The target is a FAM136A-like protein (DUF842) from Brassicaceae, or possibly one domain of it: MQKAYFKCAYECFDRTRTHAEISRCAESCSVPITNAQNYFDNEMSVFQERLNRSLVVCQDKFEVAKQQKTRSEAVNDLEHCVNQTVDEAVKTLPNLVSRMKKALSITD

The starting binder is a nanobody (VHH) of 116 residues: QVQLQESGGGLVQPGGSLRLSCAASGDVVILNSVGWYRQSPGKQRELVATISFLGITYHVYSVKGRFTISRENAKNAWYLQMNSLKPEDTGVYYCHAKDLRGRESWGQGTQVTVSS

A model of the two together, with the target as the first chain:
């Protein structure tokens, strides 16, 4: 990545350009790296928030189950809900990885 | 309510190691983020390390490479392995947890003293 930035920035130094044109050109050389980082951070934040909301559902079901079942039965239900929730979230990771690979290859 | 109990503190020489443990008890609650803070005399409590439900860790710069946080979700417990201890690591170490709704719980603290 640093080599690609340096090559891009080097080509911005054209003797026919003004200082302002060179500066704007050099700034654009880092945009693809910044965009990929921002996209990754956003995708991870969305994934974690969805998982947290799904785990809240498991916790809420447990609070109801405590009033209707033995503690052991309610804990077993909670563990099942959590395991299933995590398994479902993990199944979405290949799609997330695919989207991130597209974002990174655009910037290569 | 979730109650947190630290263990594993003590006196150790510089370069030594300690392992802190935190056990959560009381209400059965999913803990989203758990971790360790420390407080030196006359200073504010500061973050040392955190670990998320999925195992994503963070360590402050001053302890990176020396301290390792880990978590056992099934036991509702988490740990801080402290290696290459320095005098500046001396303080009271508190375990900390945040549930899925942002409610925080704190332990009572365990003393770690690094002195020759």
């Amino acid at each position: 990545m640093q080599k690609a930035y340096f090559k891009c920035a080097y080509e911005c130094f054209d003797r026919t350009r003004t200082h302002a044109e060179i500066s704007r050109c050099a700034e654009s050389c880092s945009v693809p790296i910044t965009n990929a980082q921002n996209y990754f951070d956003n995708e991870m934040s969305v994934f974690q928030e969805r998982l947290n909301r799904s785990l809240v559902v498991c916790q809420d079901k447990f609070e109801v189950a405590k009033q209707q079942k033995t503690r052991s039965e309610a804990v077993n239900d909670l563990e099942h809900c959590v395991n299933q929730t995590v398994d479902e979230a993990v199944k979405t990771l290949p799609n997330l990885v695919s989207r991130m690979k597209k974002a990174l290859s655009i910037t290569d | 309510q979730v109650q947190l109990q630290e263990s594993g503190g003590g006196l150790v020489q510089p370069g030594g190691s300690l392992r802190l443990s935190c056990a959560a008890s009381g209400d059965v609650v999913i803990l989203n983020s758990v971790g360790w803070y420390r407080q030196s005399p006359g200073k504010q409590r500061e973050l040392v390390a955190t670990i998320s439900f999925l195992g994503i860790t963070y360590h402050v710069y001053s302890v990176k490479g020396r301290f390792t946080i880990s978590r056992e979700n099934a036991k509702n417990a988490w740990y801080l392995q402290m290696n290459s201890l320095k005098p500046e690591d001396t303080g009271v170490y508190y375990c900390h947890a945040k549930d899925l709704r942002g409610r925080e719980s704190w332990g009572q603290g365990t003393q770690v003293t690094v002195s020759s």

The site is a helical surface where target residues F47, L51, L55, V56, F62, L78 and V82 offer nonpolar side chains alongside the polar Q59 and acidic D60. From the binder's CDR1 loop, V28 rests on F62 and I30 lies against L55, L78 and V82, while both hydrogen-bond to Q59 through their backbones. CDR2 sets F53 against target L55 and V82, and L54 against F47 and L51. CDR3 places L100 on target L55 and V56, and its R101 forms a salt bridge with D60. Numbering is sequential along each chain and follows no antibody scheme.

All structures and outcomes here are inferred from structure prediction, and none is measured. Each mutant is made from, and compared with, the best design so far, called the template. Swaps always refer to binder residues.

The first mutant combines V29T and N32L, and it ranks lower than the starting design. Binder V29 only grazes target Q59 in the template, and N32 likewise grazes N52. The mutant cannot be placed reliably on the target, and such light contacts do little to explain why.

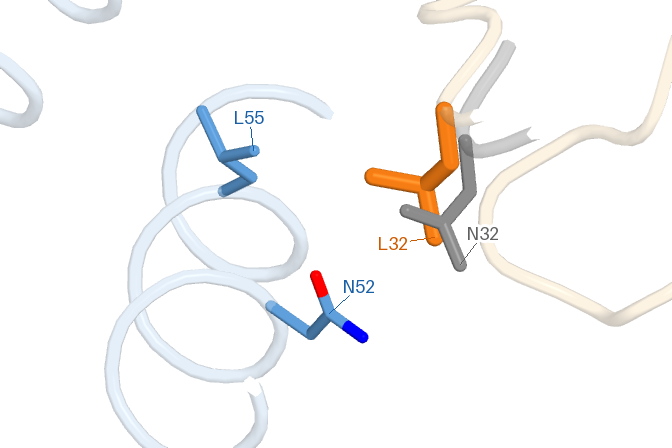
N32L near target N52 and L55, with the old side chain in gray, the new one in orange and target residues in blue. Here and below, any dashes link polar atoms that lie close in one sampled model; the text counts only contacts that most of the models share.

With L54F and R101T, predicted binding is much weaker. The leucine that fits against target F47 and L51 becomes a bulkier ring, and threonine cannot replace the salt bridge to D60. No dependable pose emerges, and either swap could be responsible.

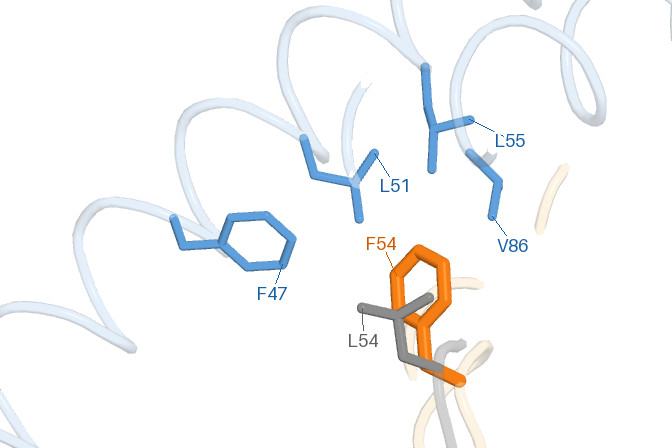
L54F beside target F47, L51, L55 and V86.

Pairing F53L with R101M leaves the ranking about the same, and the template stays. The smaller L53 keeps target L55 but loses V82, while M101 finds no lasting partner. The salt bridge to D60 therefore appears dispensable, at least alongside L53. Exposed charge pairs often contribute little, because water already solvates both partners well.

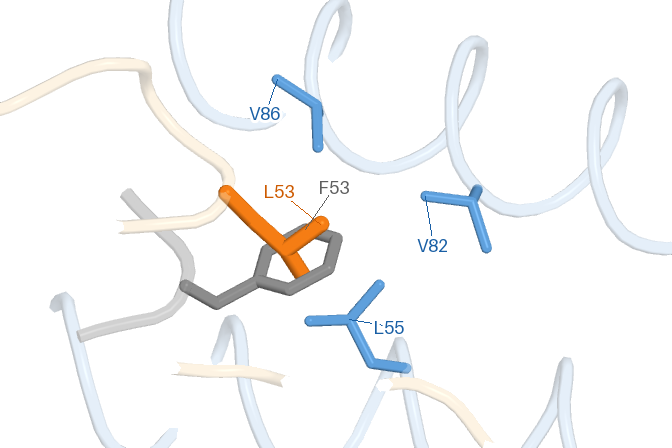
F53L with target L55, V82 and V86.

V28I together with F53L makes neither a better nor a poorer predicted binder, and is set aside. I28 preserves the backbone hydrogen bond to target Q59 and the contact with F62, and extends to R71. L53 again gives up V82. The swaps may each be neutral, or their effects may cancel.

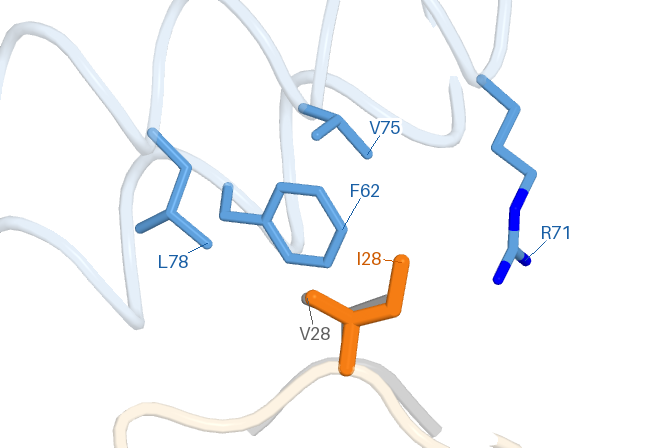
V28I among target F62, R71, V75 and L78.

The mutant carrying L31I and N32L ranks higher and becomes the template. Position 31 has no stable contact before or after, and L32 merely brushes target N52 and L55. The clearer gains lie elsewhere, as binder V28 reaches V75 and L100 reaches Q59, so the swaps may act by adjusting how the loops sit. N32L also appeared in the first mutant, which suggests that its partner swap matters: V29T may hurt, L31I may help, or both.

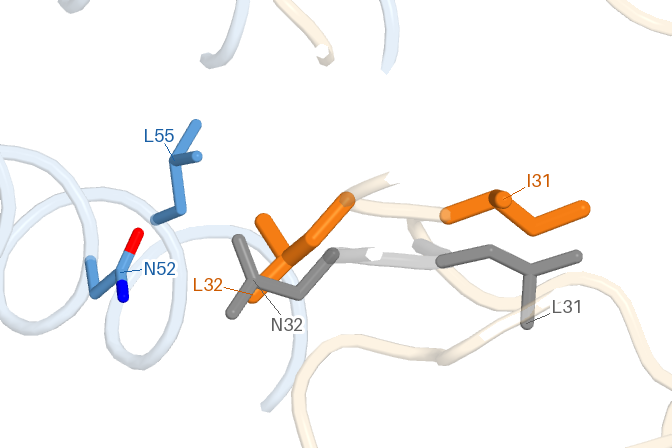
N32L and L31I, shown with target N52 and L55.

Introducing I30K and F53W gives a far poorer predicted binder. In the template, I30 nestles among target L55, L78 and V82, and F53 now covers L55, V82 and V86. Lysine would bring a charge into this nonpolar patch, and tryptophan could crowd it. Both explanations are tentative, since the mutant's placement is uncertain.

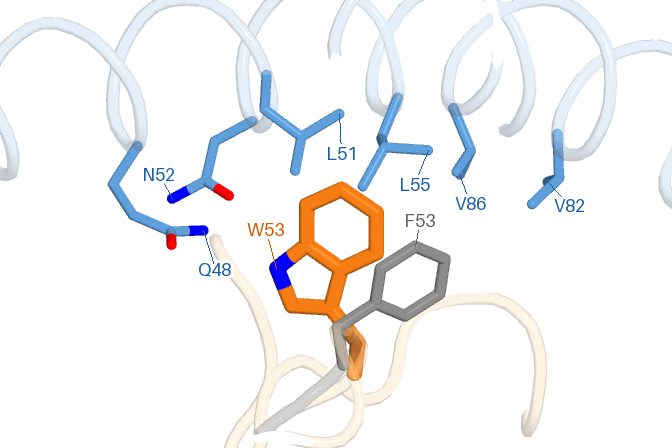
F53W, overlaid on the template's pose, with target Q48, L51, N52, L55, V82 and V86.

Swapping in I30Q and L100H makes predicted binding much weaker. Both original side chains lean on target L55, with L100 also covering V56 and Q59. No trustworthy pose is available, but burying polar groups against these hydrocarbon side chains would plausibly cost hydration with little in return.

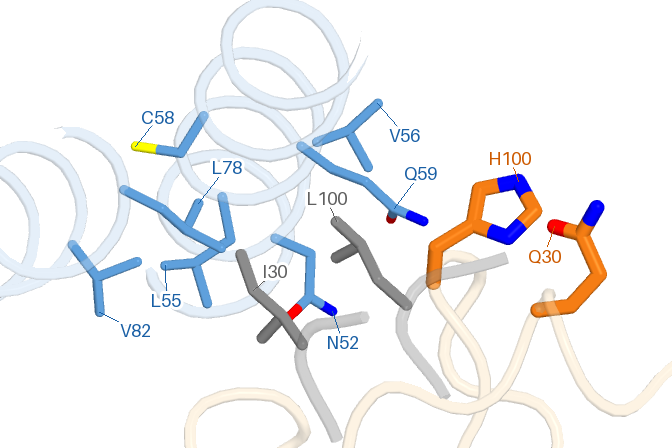
L100H and I30Q around target L55, V56, Q59, L78 and V82.

The V29N and L100I mutant ranks lower than the template. N29 trades packing on target Q59 for a hydrogen bond to it, I100 keeps the leucine's partners and adds N52, and binder I30 gains packing on Q59. These contacts do not account for the decline, and they show that an interface can touch more of the target without ranking higher.

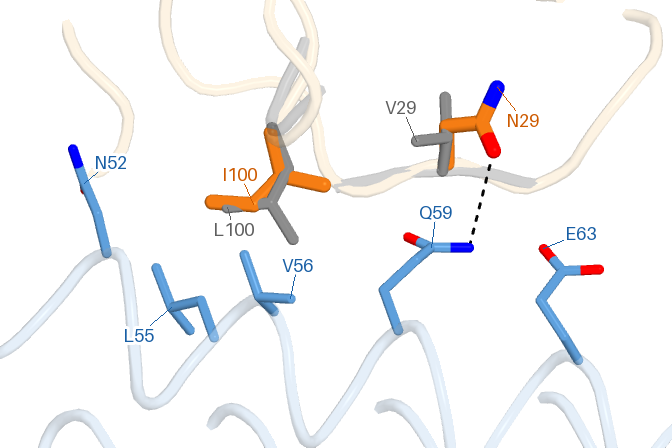
L100I and V29N with target N52, L55, V56, Q59 and E63.

When I30V accompanies R101S, the design ranks far lower. V30 retains the backbone hydrogen bond to target Q59 but, one carbon shorter, no longer packs against L55, L78 or V82. S101 loses the link to D60. Since that salt bridge was given up earlier without evident cost, the missing nonpolar packing is the likelier cause.

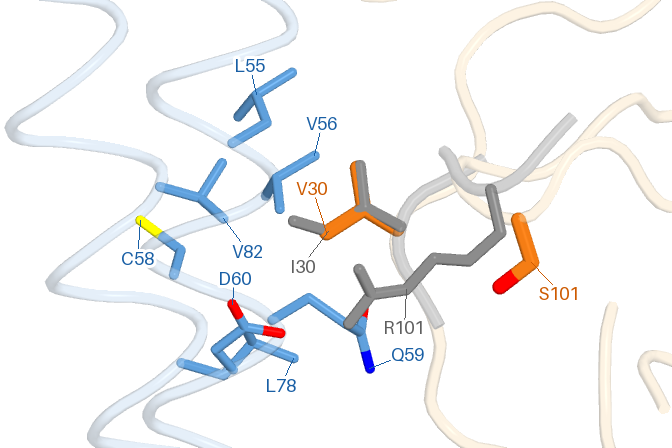
I30V and R101S with target L55, Q59, D60, L78 and V82.

Combining I30V with L54G yields a much poorer predicted binder. V30 again holds on only through its backbone, and glycine has no side chain to lay against target L51. Both CDR1 and CDR2 thus surrender nonpolar contact, although their shares of the loss cannot be separated.

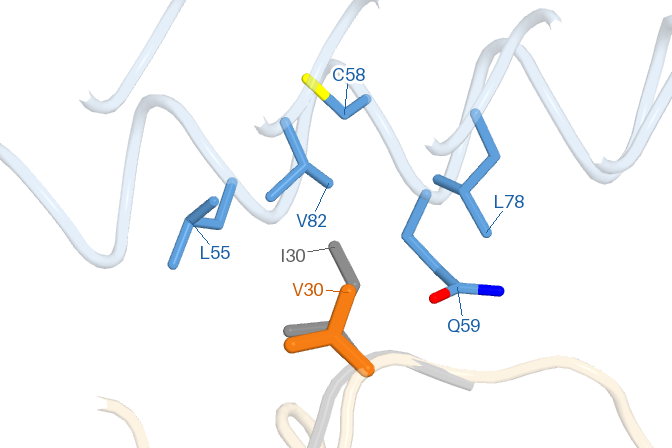
I30V facing target L55, C58, Q59, L78 and V82.

For L54Q with L100F, predicted binding is far weaker. The binder shifts on the target: Q54 leaves L51 for N83 and V86, and F100 keeps L55 and V56 but loses Q59. Binder F53 slides from L55 and V86 toward E79, which also accepts a hydrogen bond from binder N73, and V28 parts from V75. The new contacts with polar residues seem a poor exchange for the original fit.

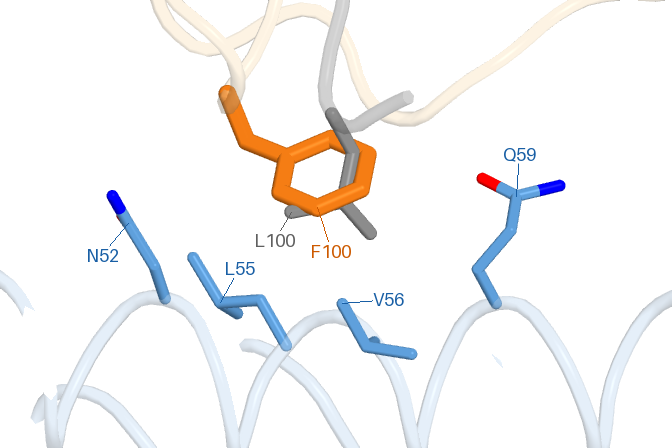
L100F beside target N52, L55, V56 and Q59.

A mutant with L32R and F53L is a poorer predicted binder than the template. R32 only skims target N52, and L53 retains L55 while losing V82 and V86. CDR3 loosens too, despite its unchanged sequence, with L100 leaving target Q59 and R101 leaving D60. The damage may therefore be partly indirect.

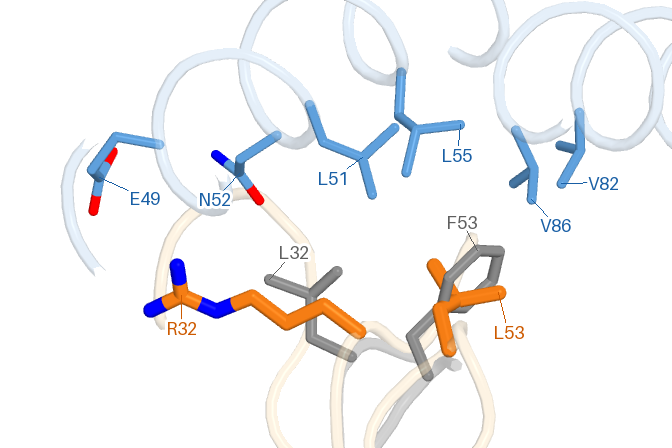
F53L and L32R with target N52, L55, V82 and V86.

V34I and L54G together rank far lower. Neither valine nor isoleucine at position 34 steadily engages the target, whereas G54 forfeits the packing on target L51. Both mutants containing L54G fare badly, which points to the missing leucine or to glycine's added flexibility, though an internal effect of V34I remains possible.

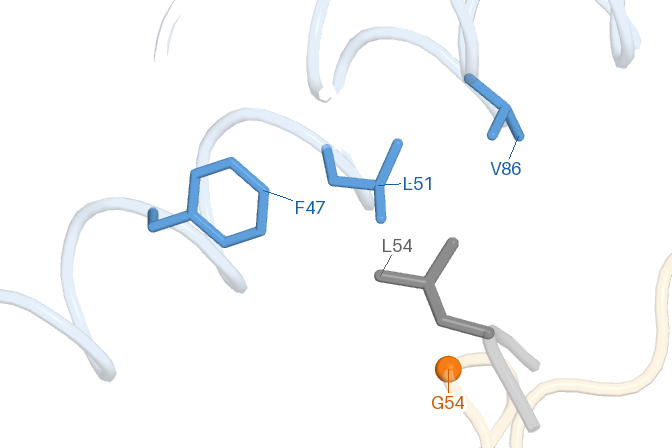
L54G opposite target F47, L51 and V86.

With V28Y and L32T in place, predicted binding is much weaker. Y28 keeps the valine's contacts with target Q59, F62 and V75. T32 lightly touches N52 but no longer L55, and binder L100 loses Q59. These modest changes leave the size of the drop unexplained.

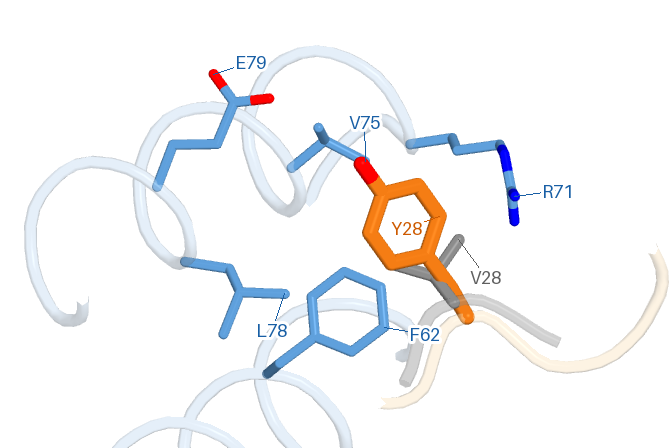
V28Y among target F62, R71, V75, L78 and E79.

The pair L32F and R101K produces a far poorer predicted binder. F32 presses on target N52, while K101, though still positive, does not maintain the salt bridge to D60. Binder L100 again loses Q59, as it has whenever L32 is replaced. This pattern suggests that leucine at 32 helps position CDR3, although no mutant tests that swap alone.

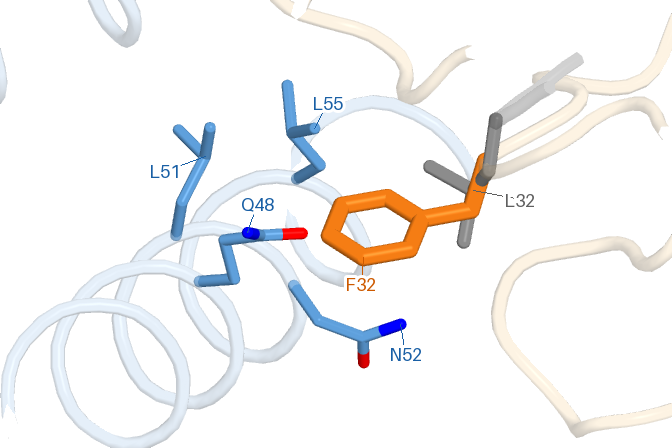
L32F near target Q48, L51, N52 and L55.

F53L joined by R101Y gives stronger predicted binding, and this mutant becomes the template. Here L53 reaches target L55, V82 and V86, just as the phenylalanine did. Y101 exchanges the salt bridge for packing against Q59, and binder I30 also closes on Q59. An aromatic ring can lie favorably against a glutamine side chain, and the other F53L mutants brought no gain, so tyrosine is a plausible contributor. The improvement can still be assigned only to the pair.

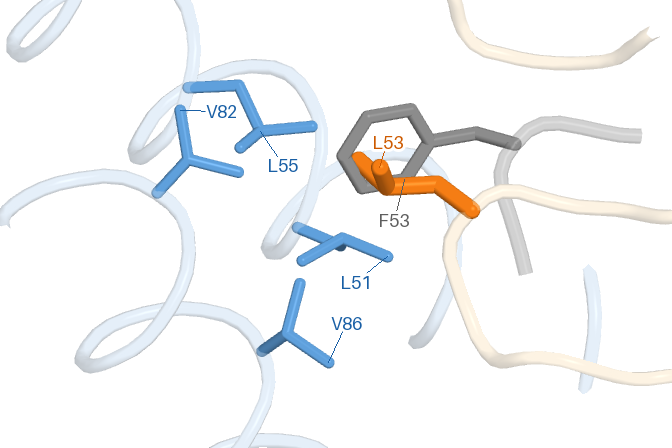
F53L against target L51, L55, V82 and V86.

Making the swaps L53I and Y101H leaves predicted binding essentially unchanged, so the template is kept. I53 holds target L55 and V86 but not V82, H101 makes only glancing contact with Q59, and binder L54 loses its contact with V86. These positions appear to tolerate related side chains even when the packing thins somewhat.

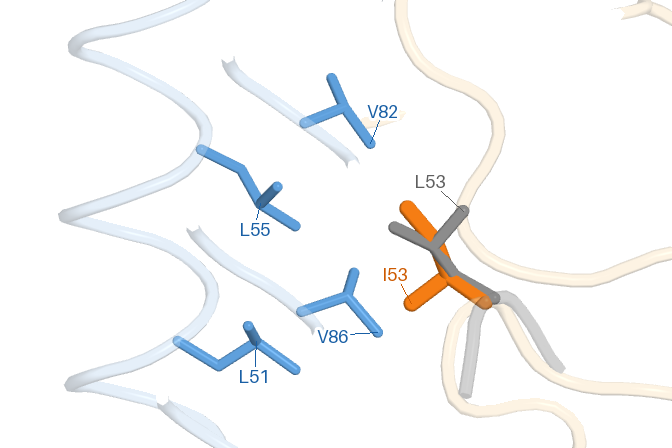
L53I with target L51, L55, V82 and V86.

The best design overall carries L31I, N32L, F53L and R101Y. It ranks far higher than the starting nanobody, and its interface is predicted with confidence. Its sequence is: QVQLQESGGGLVQPGGSLRLSCAASGDVVIILSVGWYRQSPGKQRELVATISLLGITYHVYSVKGRFTISRENAKNAWYLQMNSLKPEDTGVYYCHAKDLYGRESWGQGTQVTVSS

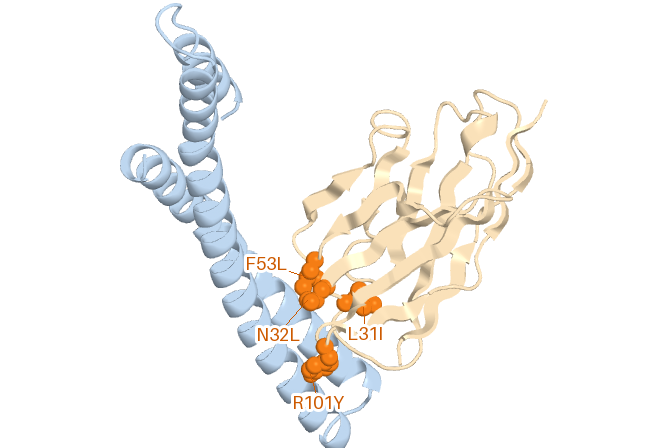
The final complex, with the target in pale blue, the binder in pale orange and side chains that differ from the start as orange spheres.

The predictions favor a binder that covers this target's nonpolar helical surface with medium-sized aliphatic side chains and gathers around Q59. In CDR1, isoleucine at 30 fills the patch formed by target L55, L78 and V82, while valine at 28, or apparently isoleucine, covers F62. The backbones of both positions hydrogen-bond to Q59, binder V29 packs against it, and the backbone of G26 bonds to target R71. Binder I31 and L32 are favored as a pair despite making little direct contact.

In CDR2, position 53 accepts leucine, isoleucine or phenylalanine over target L55, while position 54 does best as leucine against F47, L51 and V86. In CDR3, the predictions favor leucine at 100 across target L55, V56 and Q59, and a ring such as tyrosine at 101 beside Q59, with no need for a salt bridge to D60.

Because every swap came with a partner, the cautions rest on patterns across mutants. The predictions argue against shortening I30 or making it polar or charged, against glycine, glutamine or phenylalanine at 54, and against polar residues at 29. They also discourage replacing L32 or L100, even with another hydrophobic residue, since shape appears to matter here as well as nonpolar character.